# Shaping a nanobody against an SRPBCC family protein

The starting design is a nanobody whose three CDR loops and neighbouring framework rest on a largely hydrophobic patch of an SRPBCC family protein from Streptomycetaceae. All structures and outcomes here are computed, not measured.

Target: MTSSRHTLTRSVVLPAAPADVWSAIGDFHGLGDWHPYVPPSTTDAEDDGIRVFTVEGKVVAREKLLAPVLGVEDHAAYTYTVLDPMLPIADYVATLAVRPHAEGSEVVWSARYESTEEAAAQVEAVFGDGTYGTGLAALQAKFG

Starting design: EVQLVESGGGLVQAGGSLRLSCVASGIGANIDYMAWYRQPPGNERDWVATILFKIKAYADSVKGRFTVSRDNAKNTLYLQMNSLEPEDTATYYCWDYLNKIWGQGTLVTVSS

Here is the predicted structure of the unmutated complex.
Amino acid sequence: MTSSRHTLTRSVVLPAAPADVWSAIGDFHGLGDWHPYVPPSTTDAEDDGIRVFTVEGKVVAREKLLAPVLGVEDHAAYTYTVLDPMLPIADYVATLAVRPHAEGSEVVWSARYESTEEAAAQVEAVFGDGTYGTGLAALQAKFG
Amino acid sequence: EVQLVESGGGLVQAGGSLRLSCVASGIGANIDYMAWYRQPPGNERDWVATILFKIKAYADSVKGRFTVSRDNAKNTLYLQMNSLEPEDTATYYCWDYLNKIWGQGTLVTVSS
Repeated sequence: MTSSRHTLTRSVVLPAAPADVWSAIGDFHGLGDWHPYVPPSTTDAEDDGIRVFTVEGKVVAREKLLAPVLGVEDHAAYTYTVLDPMLPIADYVATLAVRPHAEGSEVVWSARYESTEEAAAQVEAVFGDGTYGTGLAALQAKFG
Repeated sequence: EVQLVESGGGLVQAGGSLRLSCVASGIGANIDYMAWYRQPPGNERDWVATILFKIKAYADSVKGRFTVSRDNAKNTLYLQMNSLEPEDTATYYCWDYLNKIWGQGTLVTVSS
């Protein structure tokens, strides 16, 4: 079994100021408020840095906020990890960020992780297109 | 205990279609967080498709030809396979991400 480091990135340019975009997406516990395919989360009872996603009474994801990455001026981001991932991956660390762009803002949703090449293809399709891509498309509809 | 039972496999001519079923049963069964894998003769198991609630994703080799769907009333996951090619010949398995179990598999043979 050969595991190596991989990266995942999706991005969109929005015709809105970074602060306006961050106001909509910057709450770690509010992902479900704007992402069309993510249900509302709850906060873990023992760790307020963990968002817990439940569907029909079953926990389907737990994600832990790593120390917030505070931006400089118009840059803002938060970084988190996925606990007990469903896909065969390890050390998955993701960042949701907003930064200035000539036409407004750029939102970048990215991750690094360890996996086999086969699992990386799953991550590109499931997390990349399925989660990051659909969320960013929803932001484009909202702000565009 | 959760059980997964695949069915719908068989012999089909190239260019044909088949629909596979995976029936989930038992306490804790789910069809919301599932995948299809396939194992060609003499090879390792390859990922085919994933469904995570509203998210559906496919391996590049099957995009546009295969579709995953489900019927909540029947607790059944489906794989619709169109435009089948001899390279699609494999035993097809469903995988339950939540319970971490496999089905028994159903054999698909695509002849030229």

Numbering is sequential along each chain, not an antibody scheme. CDR1 meets target V55, K58, V60 and M86, with binder D32 near the like-charged target E56. CDR2 covers target V55, Y37 and helical residues A125, V126, G130 and T131. CDR3 lies against target V60, M86 and L87, while the binder's own Y37, in the framework, hydrogen-bonds to target Q122.

## 1. G28Y + L98F

Problem: Is G28Y + L98F likely to strengthen binding?

Solution: No, it is predicted to weaken it. In CDR3, F98 trades leucine's hydrophobic partners, target V60 and M86, for K58. In CDR1, Y28 keeps its backbone hydrogen bond to target K58, but binder A29 loses its own. Neither replacement can be blamed alone.

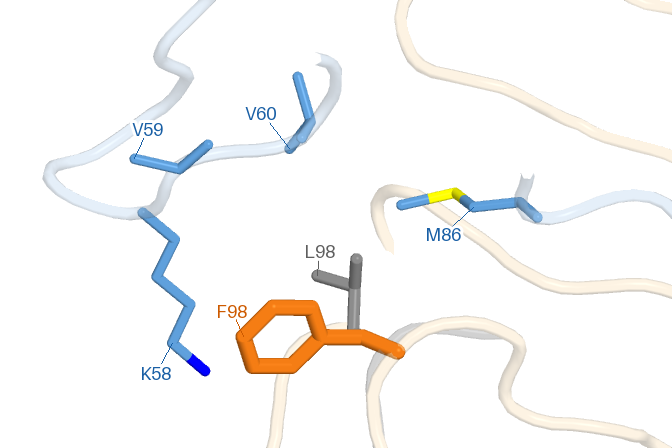
L98F near target K58, V60 and M86, with the old side chain gray, the new orange and target residues blue. In every panel, a dashed line is a polar contact in that particular model; the description keeps to bonds found in a majority of the models.

## 2. I55L

Problem: Does I55L improve predicted binding?

Solution: No, it is a regression. CDR2's I55 touches target Y37, G130 and T131; leucine keeps only G130. Moving the side chain's branch point probably spoils the fit. Binder A29 also loses its bond to target K58.

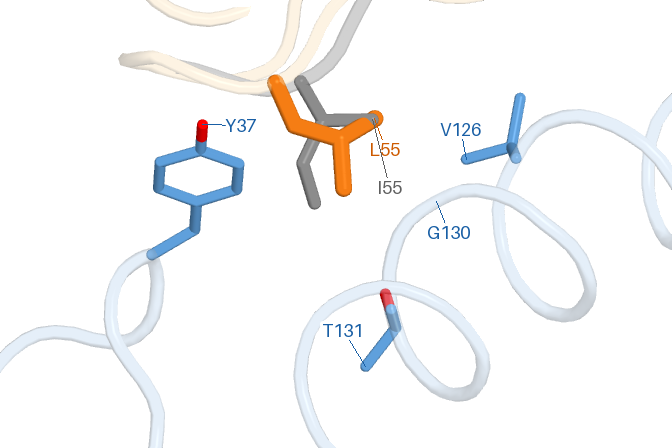
I55L beside target Y37, G130 and T131.

## 3. F53G

Problem: Where does F53G land relative to the running best?

Solution: Above it in the predictions, so F53G is carried forward. This CDR2 position gives up target V55 and has no lasting partner. The contacts do not explain the gain; glycine may let the loop settle more comfortably.

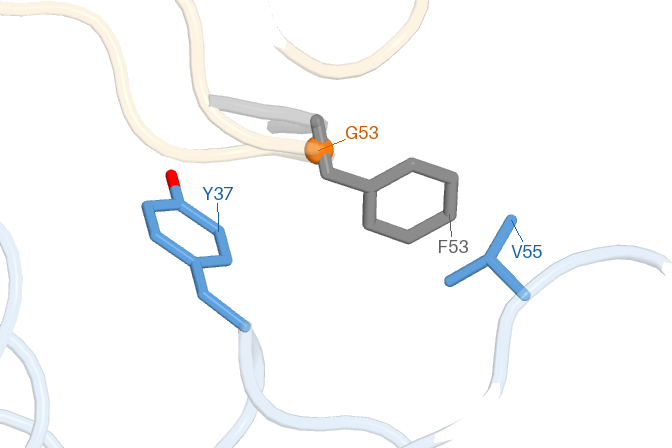
F53G near target Y37 and V55.

## 4. A57Y + Y58R

Problem: Is A57Y + Y58R an upgrade?

Solution: No, a large predicted downgrade. In CDR2, A57 sits against target A125 and V126, and Y58 grazes A125. The candidate cannot be placed reliably. Tyrosine may crowd the helix, though the added charge could also matter.

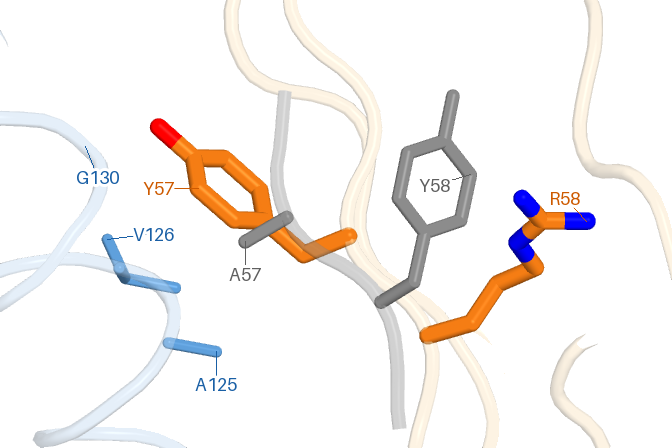
A57Y + Y58R with target A125, V126 and G130.

## 5. Y33N

Problem: Is Y33N expected to strengthen binding?

Solution: No, it probably weakens it. CDR1's Y33 spans target V60 and M86, whereas asparagine reaches only M86. Binder N30 gains a hydrogen bond to target E56 and binder D32 meets target V55, apparently too little to offset losing the ring.

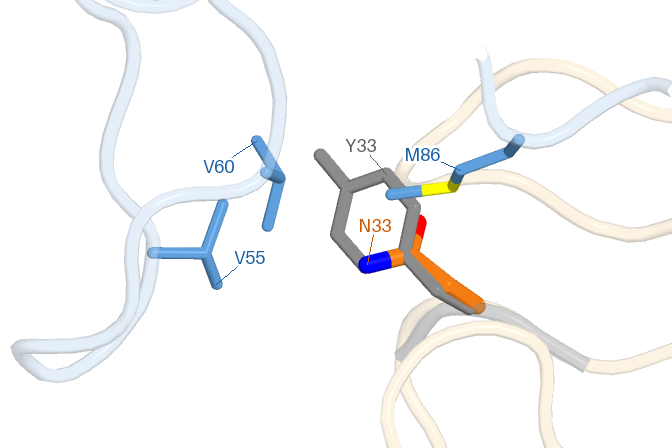
Y33N beside target V55, V60 and M86.

## 6. K54I

Problem: Does K54I represent an improvement in binding?

Solution: No, a large predicted regression. CDR2's K54 lies against target Y37; with isoleucine, no dependable binding arrangement emerges. Lysine's flexible reach or its charge may be needed.

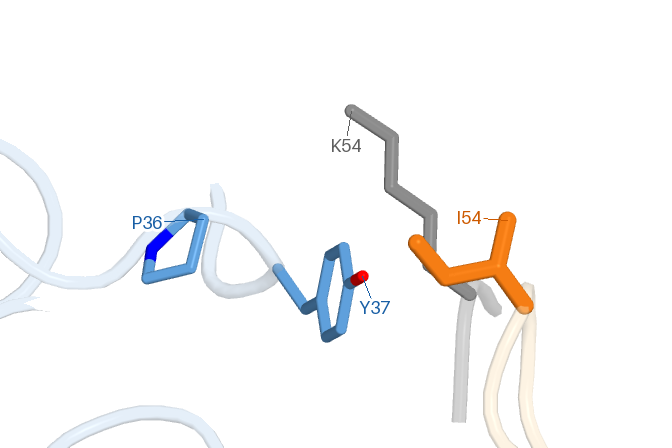
K54I near target P36 and Y37.

## 7. K54W

Problem: Where does K54W fall against the running best?

Solution: Far below it, as modelled. A rigid, bulky ring replaces the slender lysine beside target Y37, and the binder's placement becomes uncertain. More hydrophobic surface seems no substitute for lysine.

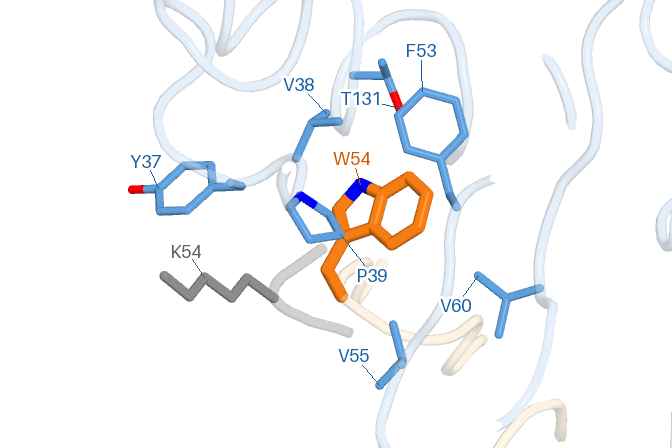
K54W with target Y37, P39, V55 and T131.

## 8. D32E + L98I

Problem: Is D32E + L98I an upgrade?

Solution: No, more of a predicted sidegrade, and neither replacement is kept. Binder E32 reaches target V55 but still puts negative charge near E56. Binder I98 retains target V60 and loses M86, while framework W47 gains target V126. Gains and losses may cancel.

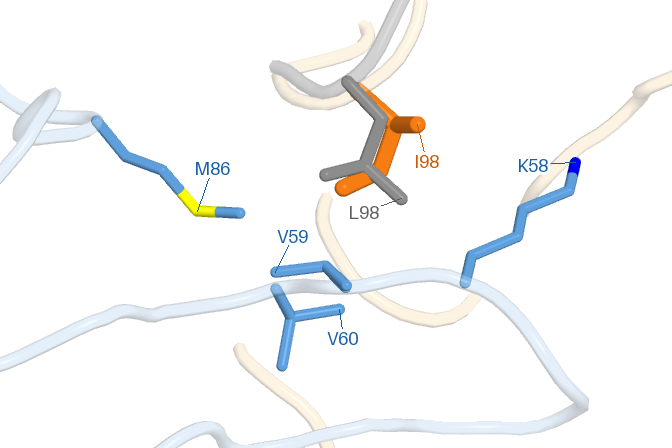
L98I beside target K58, V60 and M86.

## 9. L98G

Problem: Is L98G likely to tighten binding?

Solution: No, weaker binding is predicted. Leucine covers target V60 and M86, while glycine only brushes K58. Uncovering that hydrophobic patch probably outweighs new contacts from binder D32 and W47 to target V55 and V126, respectively.

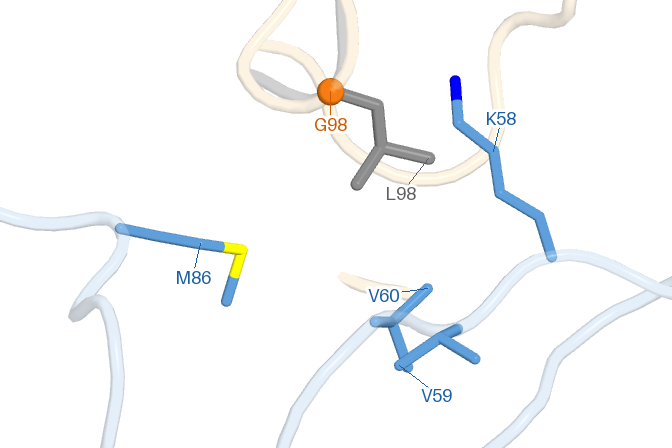
L98G near target K58, V60 and M86.

## 10. I55L

Problem: With F53G in place, does I55L improve binding?

Solution: No, it is again a predicted regression. Leucine holds target G130 but drops Y37 and T131, although binder W47 gains target V126. The repeat suggests that shape matters here beyond hydrophobicity.

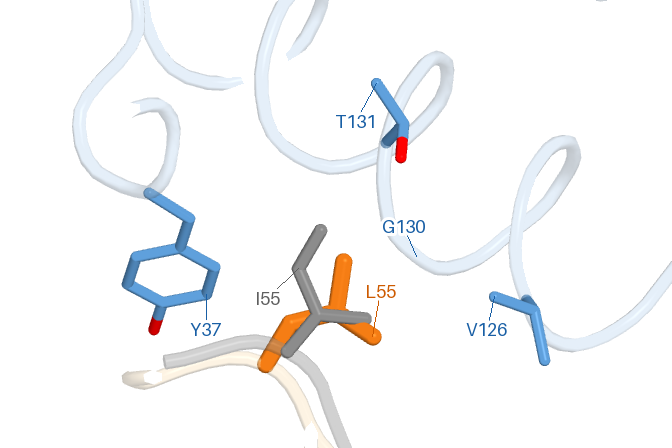
I55L among target Y37, V126, G130 and T131.

## 11. K54Y

Problem: Where does K54Y land relative to the running best?

Solution: Far below it in predicted binding. Tyrosine touches target Y37 just as lysine does, so the contacts leave the drop unexplained. Like isoleucine and tryptophan, it lacks lysine's charge and flexibility.

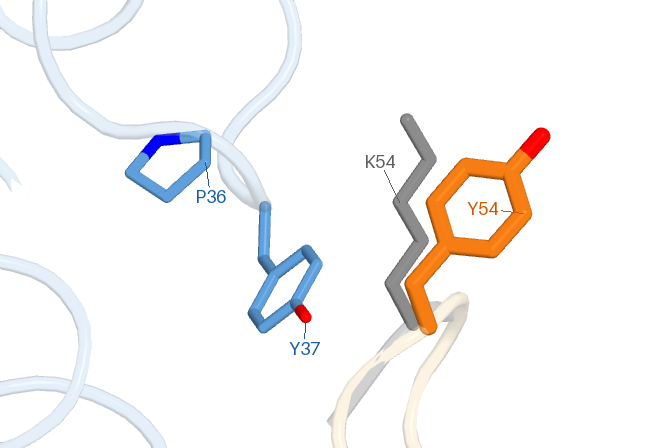
K54Y beside target P36 and Y37.

## 12. I55R + Y97N

Problem: Is I55R + Y97N an upgrade?

Solution: No, a steep predicted downgrade. Binder I55 normally meets target Y37, G130 and T131, and CDR3's Y97 covers target M86 and L87. The candidate has no trustworthy placement. Making both positions strongly polar may undo that packing, but their effects cannot be separated.

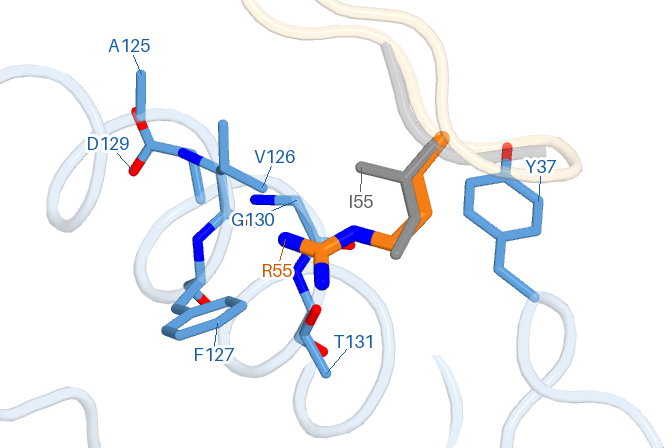
I55R laid onto the earlier design's pose, near target Y37, V126, G130 and T131.

## 13. D32Y + A57G

Problem: Is D32Y + A57G expected to strengthen binding?

Solution: Yes, likely, and both join the running best. Binder Y32 rests on target V55 and E56 and hydrogen-bonds to E56, plausibly turning repulsion into attraction. Binder G57 only skims alanine's former partners, target A125 and V126. Elsewhere, binder W47 gains target V126, binder Y37 loses its bond to target Q122, and binder I55 leaves target Y37. The credit belongs to the pair.

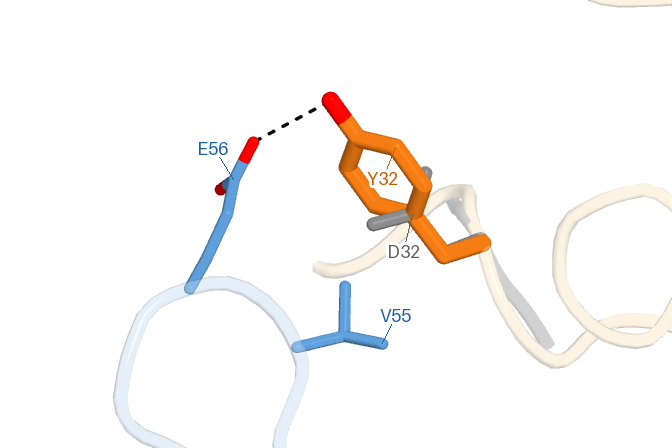
D32Y beside target V55 and E56.

## 14. I31L

Problem: Does I31L represent an improvement in binding?

Solution: Yes, a predicted improvement, and it is kept. Neither residue at this CDR1 position steadily touches the target, so the effect is probably indirect. Binder Y37 regains target Q122, and binder I55 regains target Y37. Binder Y32 exchanges its contacts with target E56 for V60, which binder Y33 releases.

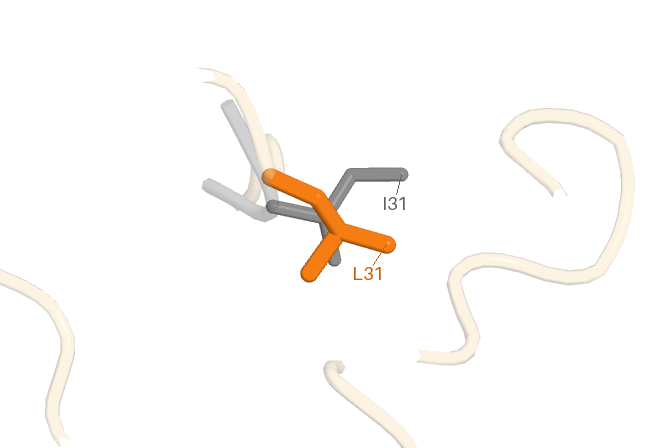
I31L, with no target residue close enough to draw.

## 15. Y32L + K100L

Problem: Where does Y32L + K100L stand against the running best?

Solution: Far below it, by prediction. Binder position 32 shifts from target V55 and V60 to V55 and E56, a poor partner for leucine. CDR3's position 100 loses its faint touch on target M86. Binder Y37 loses target Q122, and binder I55 loses target Y37 and V126. New packing by binder Y33 and W47 apparently cannot compensate, and either replacement could be responsible.

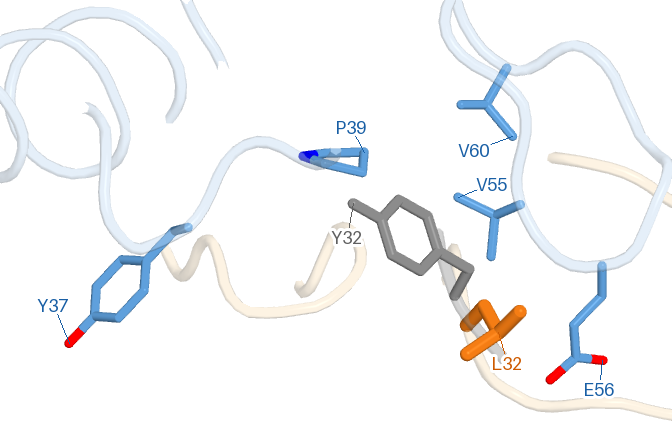
Y32L near target V55, E56 and V60.

## 16. G57V

Problem: Is G57V an upgrade?

Solution: No, a predicted downgrade. Valine presses on target A125 and V126, which glycine hardly reaches. However, binder L52 and I55 both lose target V126, and I55 also loses target T131. The added bulk may prop CDR2 away from the helix.

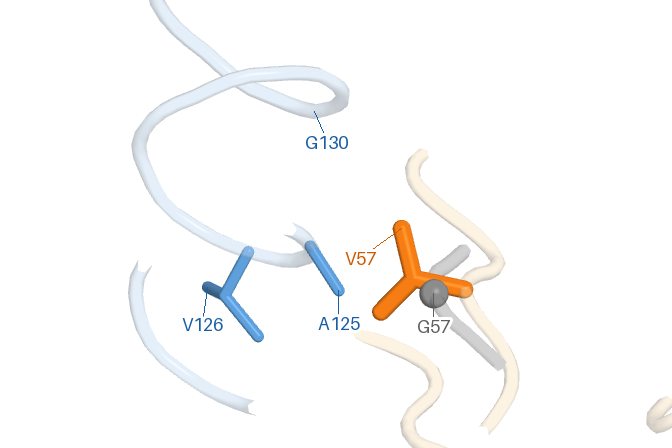
G57V beside target A125, V126 and G130.

## 17. Y33W

Problem: Is Y33W likely to strengthen binding?

Solution: No, it is predicted to be about neutral, so tyrosine stays. Tryptophan keeps target M86 and adds V60, while the hydrogen bond to target Q122 passes from binder Y37 to binder T50. Either aromatic ring seems sufficient.

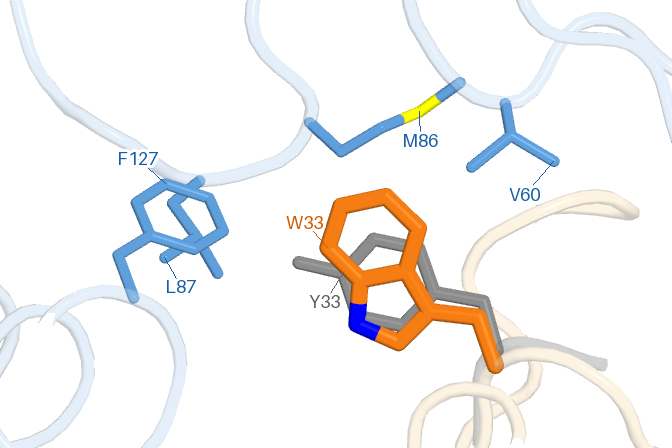
Y33W among target V60, M86, L87 and F127.

## The resulting design

The overall best carries I31L + D32Y + F53G + A57G. It is predicted to bind far better than the starting design, with a confidently modelled interface.

Final design: EVQLVESGGGLVQAGGSLRLSCVASGIGANLYYMAWYRQPPGNERDWVATILGKIKGYADSVKGRFTVSRDNAKNTLYLQMNSLEPEDTATYYCWDYLNKIWGQGTLVTVSS

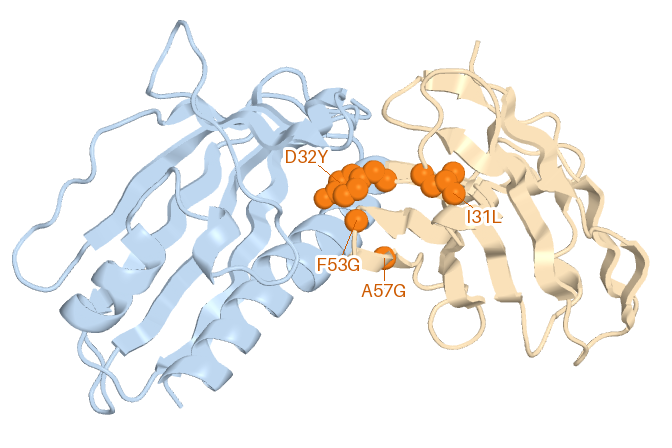
The whole final complex, target pale blue and binder pale orange, with side chains that differ from the start as orange spheres.

## What this target wants from a binder

In CDR2, the predictions favor lysine at 54 against target Y37, and isoleucine at 55 against target Y37, V126, G130 and T131. Nearby they favor glycine at binder 53 and little bulk at 57.

In CDR1, they favor leucine at 31, apparently for loop shape, and an aromatic ring at 33 over target M86. Tyrosine at binder 32 covers target V55 and V60, though its benefit appears only alongside A57G. In CDR3, they favor an aliphatic side chain at 98 over target V60. Binder Y97 rests on target L87 and joins framework Y37 in hydrogen-bonding to target Q122, but neither is tested alone.

On the binder, the predictions argue against isoleucine or aromatics at 54, leucine at 55, valine at 57, asparagine at 33 and glycine at 98. They favor covering the target's hydrophobic patches with side chains that leave their neighbours' packing intact.